The target is a Rop-like protein from Pseudomonadota: MIPDYHSDDFATARLEDTVSLRSAAREARATLYAVLNRLELNDLDGEEQPYIDDCLGALAILEEALR

The starting binder is a nanobody: QVQLQESGGGLVQPGGSLRLSCAASGFTVSKAFMSWVRQAPGEGREWVSVITPPRSSTYYVDSVKGRFTIARDNVKNTLYLLMDSLKSDDTAVYYCAKTEYDESGDVVEYWGQGTQVTVSS

Computed backbone of the complex, before any changes:
């Protein structure tokens, strides 16, 4: 039996992949907020600022992707 | 009862300046991730700037770097966006946003109703 390549099956698979990727991006976003908060609380001398800046950059990419 | 109320928008000529305000209630602005998000007609929302708790690290989208400044006043519990050298591309509704997160992966965003900024010659 030849697999049905009808758009319903293909569209459903693409939707499920899109939902999975958005779920992963939401998890990463939440993690970045948590990491940023810990870095800000513990970085008394500002020595971690380059990492904070990198995390903010990554967060901006995720916020753009998730809107 | 988180509430955010934006104000300070208006019509301005290119090269002009505006200061947007976001009066917050139900939480302490200095303890939250606060951001400005804008939406131009027919476009998606753009994350313009964020200020972090508690040390106040800042982020700006490239198109506004050197022109916009995010700040907060902890006495008035108010977030600001100082906008200089405005361009027609800055025309949008500007929203103040508060982000809450938990370690289980949930992120909740609170938004104001927005304030219109129009840059027109």
């Amino acid at each position: 039996m030849i697999p049905d390549y009808h758009s319903d099956d293909f569209a459903t698979a693409r939707l499920e992949d899109t939902v999975s990727l958005r779920s992963a991006a939401r998890e990463a976003r939440a993690t970045l907020y948590a990491v940023l908060n810990r870095l800000e609380l513990n970085d008394l001398d500002g020595e971690e600022q380059p990492y904070i800046d990198d995390c903010l950059g990554a967060l901006a990419i995720l916020e753009e992707a998730l809107r | 009862q988180v509430q955010l109320q934006e104000s300070g928008g208006g019509l301005v000529q290119p090269g002009g300046s505006l200061r947007l305000s976001c009066a917050a209630s139900g939480f302490t602005v200095s303890k939250a991730f606060m951001s400005w998000v804008r939406q131009a007609p027919g476009e998606g929302r753009e994350w313009v700037s964020v200020i972090t708790p508690p040390r106040s690290s800042t982020y700006y989208v490239d198109s506004v770097k050197g022109r916009f400044t995010i700040a907060r006043d902890n006495v008035k519990n108010t977030l600001y966006l100082l906008m200089d050298s405005l361009k027609s591309d800055d025309t949008a509704v500007y929203y103040c946003a508060k982000t809450e997160y938990d370690e289980s992966g949930d992120v909740v965003e609170y938004w104001g109703q927005g304030t219109q900024v129009t840059v027109s010659s």

The site is largely helical. Target Y33, L36, L56, L59 and A60 offer a hydrophobic surface, bordered by polar E40, D43 and Q49 and by charged R29 and E63. Residues are numbered sequentially along each chain and belong to the binder unless assigned to the target. All structures and binding outcomes here are computed, not measured. Each mutant is built on the baseline, the best design so far.

## Mutant 1

R55F+S57T+Y101Q replaces an arginine paired with target E40 and D43, a serine hydrogen-bonded to target E40 and Q49, and a tyrosine against target Y33, A34 and N37. The swaps are expected to weaken the complex greatly. No reliable pose emerges, though lost charge pairing is a plausible cause.

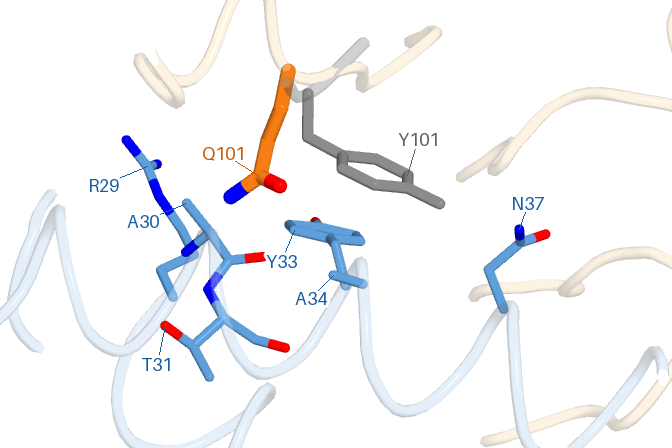
Y101Q is overlaid on the baseline pose near target Y33, A34 and N37, with the old side chain gray, the new orange and the target blue. These views use one predicted model apiece and draw its polar contacts as dashes; the text counts only contacts that most of the models share.

## Mutant 2

F33W+S57Q+V107A alters S57 and two residues touching target Y33: F33, which also meets target L36 and N37, and V107, which reaches target R29 and A30. The binder is predicted to hold the target far less firmly. Its placement is uncertain, and the three effects cannot be separated.

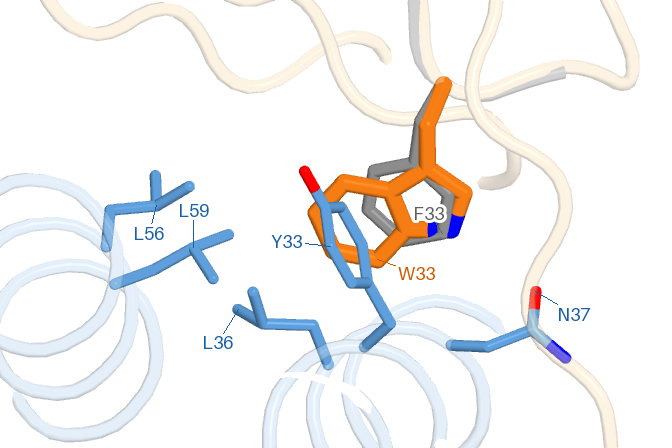
F33W is overlaid on the baseline pose near target Y33, L36 and N37.

## Mutant 3

S57H+T99E changes the serine bonded to target E40 and Q49 and a threonine resting on target Y33. Once the swaps are made, the modelled interaction is undermined. No dependable contacts emerge, but histidine may be too large for the serine's place.

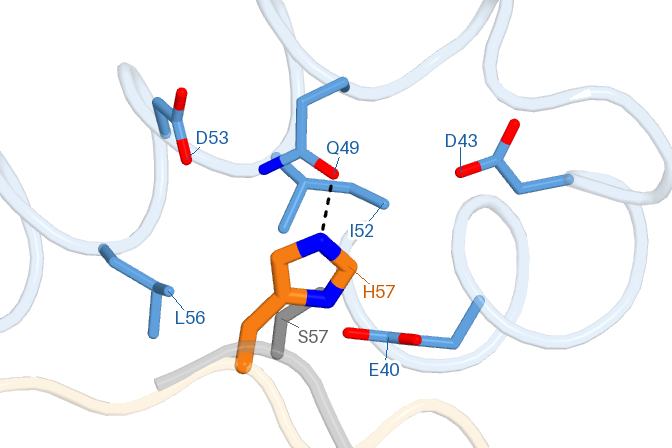
S57H is shown near target E40, Q49 and I52.

## Mutant 4

T99I+D102G replaces the threonine on target Y33 and an aspartate that grazes target A30. Afterward, the binder is predicted to bind about as before, and the baseline stands. I99 still lies against target Y33 and G102 makes no lasting contact, suggesting that neither original side chain is essential.

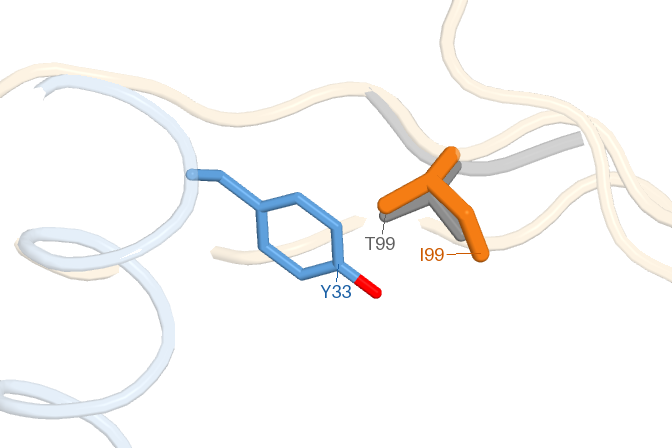
T99I is shown beside target Y33.

## Mutant 5

T99H alone changes the same contact with target Y33. It is expected to leave the complex essentially unchanged, and is not kept. H99 retains the packing and adds a hydrogen bond to that tyrosine, which may only repay the cost of displacing water.

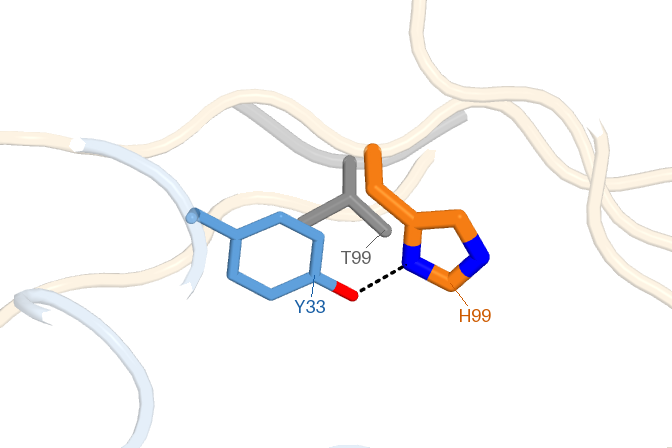
T99H is shown beside target Y33.

## Mutant 6

S57G+S104R removes the hydroxyl bonded to target E40 and Q49 and replaces a serine that brushes target E27. With these swaps, the modelled binder holds the target less firmly. The pose is unresolved, but glycine cannot supply the side-chain hydrogen bonds of S57, which may explain the loss.

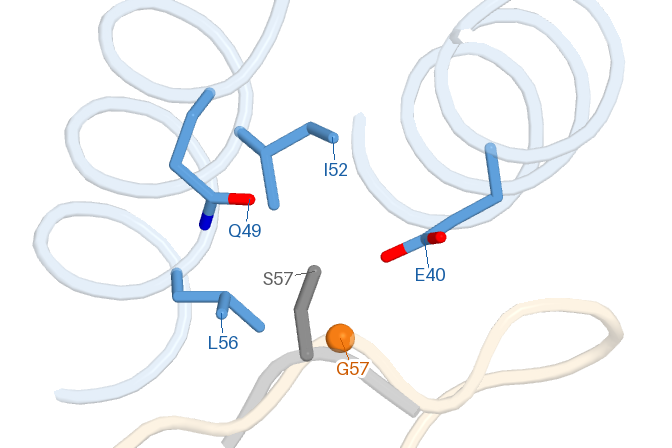
S57G is shown near target E40 and Q49.

## Mutant 7

T52N+S104N changes peripheral S104 along with T52, which hydrogen-bonds to target E40 and touches target L56. Once both are made, the predicted interaction is severely undermined. No trustworthy pose results; asparagine probably cannot reproduce threonine's compact pairing of hydroxyl and methyl groups.

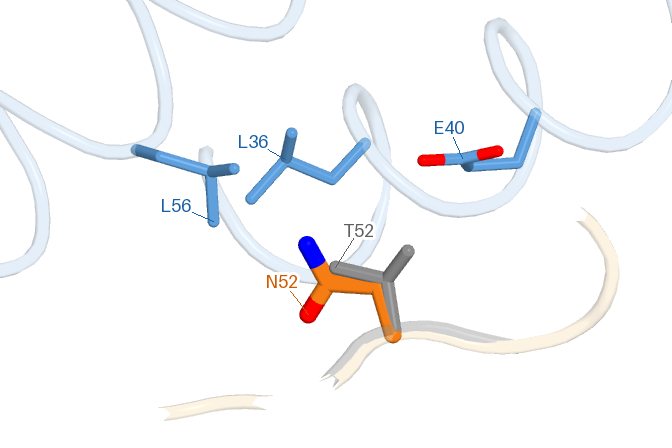
T52N is overlaid on the baseline pose near target L36, E40 and L56.

## Mutant 8

T52I+P54D replaces that threonine and a proline lying against target E40 and L41. After these swaps, the binder is expected to bind far more loosely. The new contacts are uncertain, but losing a hydroxyl and adding a negative charge could both be unfavorable beside target E40.

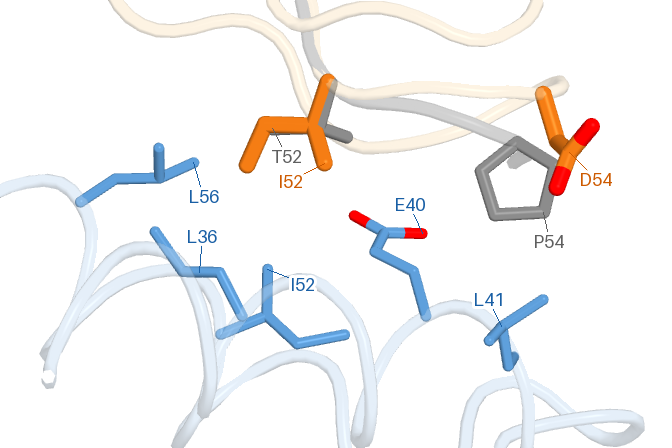
T52I+P54D is overlaid on the baseline pose near target E40, L41 and L56.

## Mutant 9

F33W+Y101L changes two aromatic residues that both touch target Y33 and N37. The pair is expected to strengthen the complex, and becomes the baseline. W33 reaches target L56 and hydrogen-bonds to target N37, while L101 gives up its bond to that asparagine and covers target A30, Y33 and A34. R55 gains a backbone hydrogen bond to target E40. Better hydrophobic fit is a likely reason, though neither swap is tested alone.

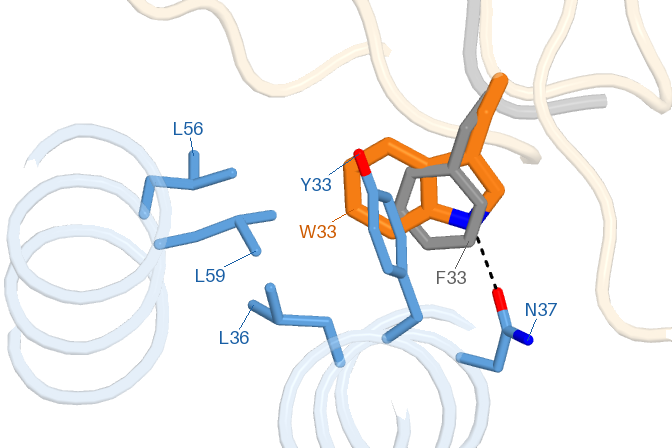
F33W is shown among target Y33, L36, N37 and L56.

## Mutant 10

W33L+V107E replaces the new tryptophan and the valine on target R29, A30 and Y33. With these swaps, the binder is predicted to hold the target much less firmly. No pose is reliable, but a smaller side chain at 33 and a charge at 107 could both erode hydrophobic packing.

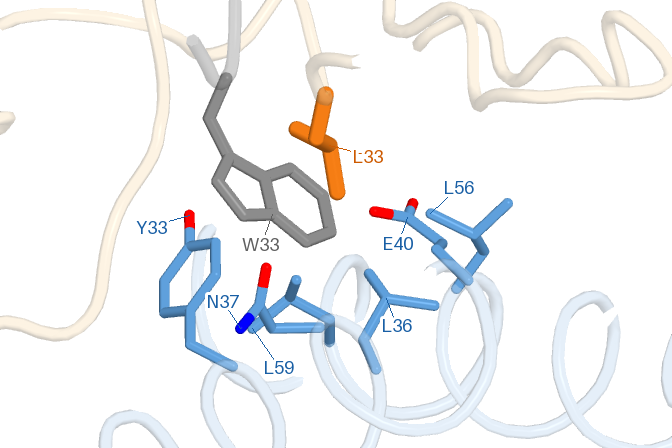
W33L is shown near target Y33, L36 and N37.

## Mutant 11

R55L replaces the arginine that forms salt bridges with target E40 and D43 and a hydrogen bond with target Q49. Once it is made, the computed interaction is sharply undermined. The binder has no well-defined placement, and this single swap suggests that the acidic patch needs a positive, hydrogen-bonding partner.

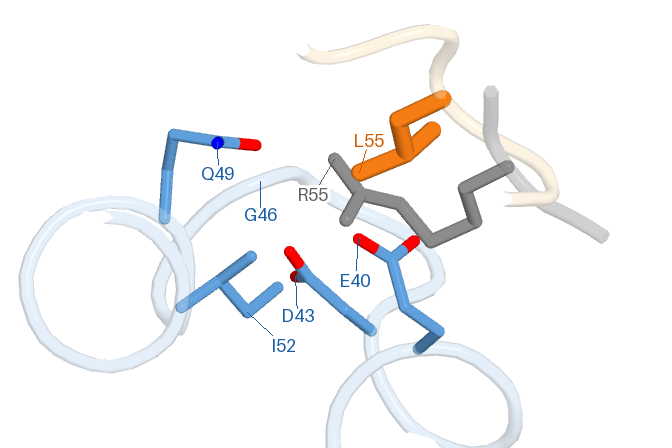
R55L is shown near target E40, D43 and Q49.

## Mutant 12

P54Y exchanges the proline against target E40 and L41. After this swap, the binder is predicted to bind tighter, and Y54 joins the baseline. It keeps both contacts and adds a backbone hydrogen bond to target E40, although R55 loses its salt bridge there. The gain may come from a backbone NH, which proline lacks, or from the broader ring.

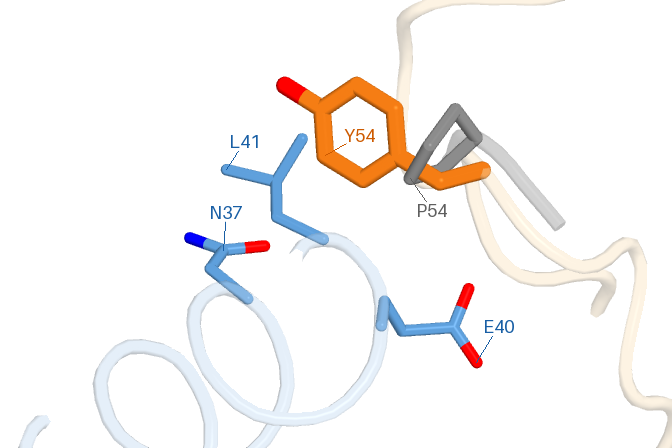
P54Y is shown beside target N37, E40 and L41.

## Mutant 13

W33L+T52Y+Y54S changes the tryptophan on the hydrophobic surface and two neighbors of target E40. The combination is expected to weaken the complex. The binder shifts: L33 meets target N37 and L41, Y52 lies against target L36, N37 and E40, and S54 bonds to target E40. Framework W47 leaves target L59, A60 and E63, a loss that may outweigh the new contacts.

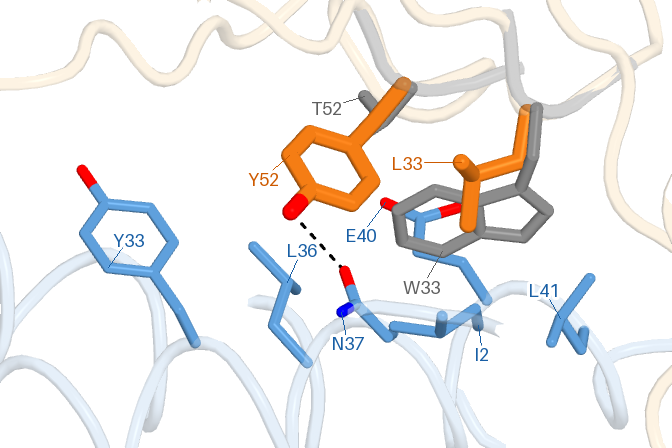
W33L+T52Y is shown near target L36, N37, E40 and L41, with the old binder overlaid on the new pose.

## Mutant 14

T52F+S57Q replaces both small hydroxyl residues bonded to target E40. With these swaps, the modelled binder holds the target far less firmly. No convincing pose is found, and crowding around that glutamate is a plausible cause.

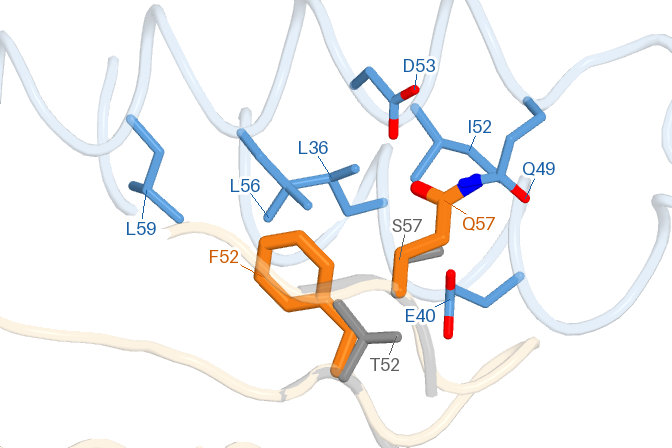
T52F+S57Q is overlaid on the baseline pose near target E40, Q49 and L56.

## Mutant 15

R55K+E109K changes the arginine paired with target D43 and a glutamate close to the like-charged target E63. Once both are made, the predicted interaction is strengthened, and they carry forward. K55 keeps the links to target D43 and Q49, while K109 forms a salt bridge with target E63 despite lying near target R29. W33, Y54 and Y59 also gain packing. Turning repulsion into attraction at 109 may be responsible, but that swap is not isolated.

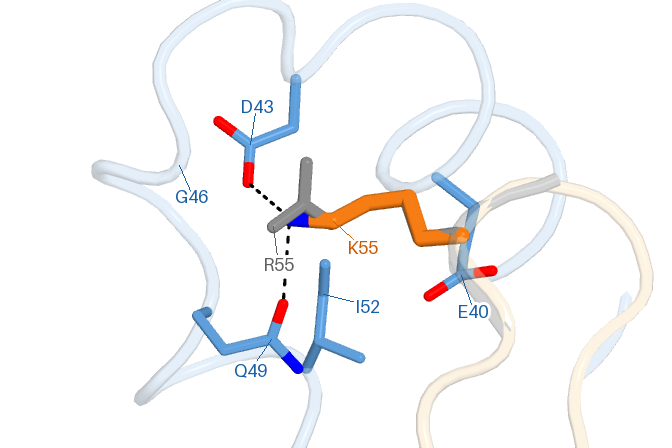
R55K is shown near target E40, D43 and Q49.

## Mutant 16

P53L+Y54N replaces a proline that skims target N37 and E40 and the tyrosine covering target N37, E40 and L41. Afterward, the binder is expected to bind more loosely. L53 remains marginal, and N54 hydrogen-bonds to target N37. W33 loses its own bond to that residue and its packing against target L56 and L59, which may account for the decline.

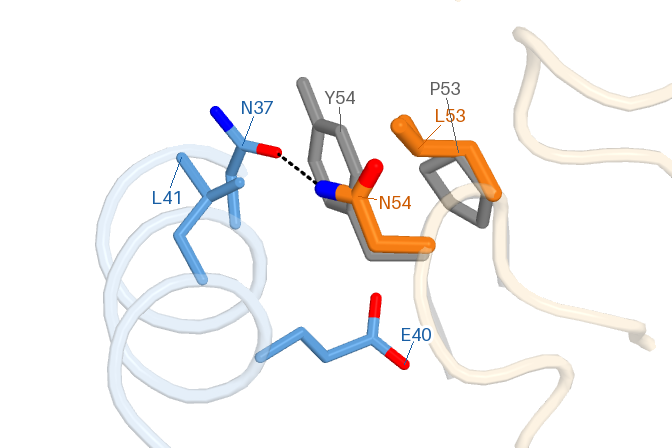
P53L+Y54N is shown beside target N37, E40 and L41.

## Mutant 17

W33F+K55R+S56G changes the tryptophan spanning target Y33, L36, L56 and L59, the lysine paired with target D43, and a serine grazing target E40. The swaps are expected to strengthen the complex, and enter the baseline. F33 covers target Y33, L36 and N37, R55 bridges to both target E40 and D43, and G56 stays peripheral. R45 gains a backbone hydrogen bond to target R67, and P53 meets target N37. Glycine may let the loop seat the arginine better, though the contributions cannot be separated.

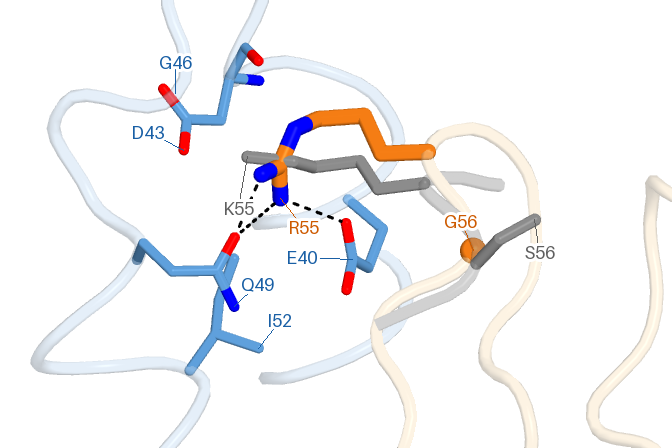
K55R+S56G is shown near target E40, D43 and Q49.

## Mutant 18

F33Y+S57I+Y59F alters the restored phenylalanine, the serine bonded to target E40 and Q49, and a tyrosine on target L56, G57 and A60. With these swaps, the binder is predicted to hold the target far less firmly. Binder Y33 adds hydrogen bonding to the target backbone, and F59 keeps its packing. I57 touches target Q49 and I52 without hydrogen bonds, Y54 loses its packing on target E40, and R55 loses its bond to target Q49. Disruption of this polar network is a likely reason.

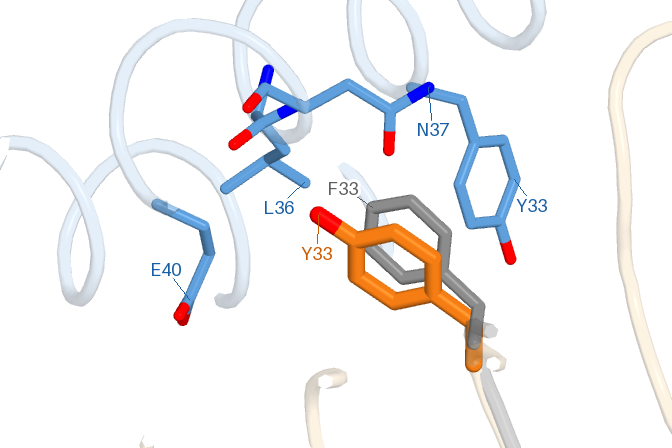
Binder F33Y is shown among target Y33, L36, N37 and E40.

## What the predictions favor

The best design is mutant 17, which differs from the start by P54Y+S56G+Y101L+E109K and is predicted to bind far better: QVQLQESGGGLVQPGGSLRLSCAASGFTVSKAFMSWVRQAPGEGREWVSVITPYRGSTYYVDSVKGRFTIARDNVKNTLYLLMDSLKSDDTAVYYCAKTELDESGDVVKYWGQGTQVTVSS

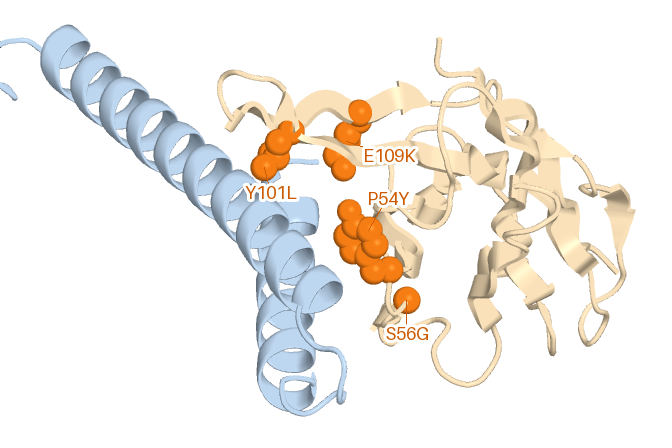
The final complex is shown with the target pale blue, the binder pale orange and side chains that differ from the start as orange spheres.

The predictions favor a CDR2 that surrounds target E40, D43 and Q49 with hydrogen-bond donors: small hydroxyl residues at 52 and 57, and arginine or lysine at 55. Every mutant altering T52 or S57 fares worse, although each carries other swaps. Tyrosine is preferred to proline at 54, and glycine is accommodated at 56.

On the hydrophobic surface, the favored designs carry phenylalanine or tryptophan at 33, leucine at 101 and valine at 107, with W47 and Y59 covering the region around target A60. Lysine at 109 complements target E63, and position 99 accepts threonine, isoleucine or histidine.

The predictions argue against leucine in place of the positive charge at 55. Less directly, they disfavor bulk or hydroxyl loss at 52 and 57, leucine at 33, and acidic residues at 54, 99 or 107.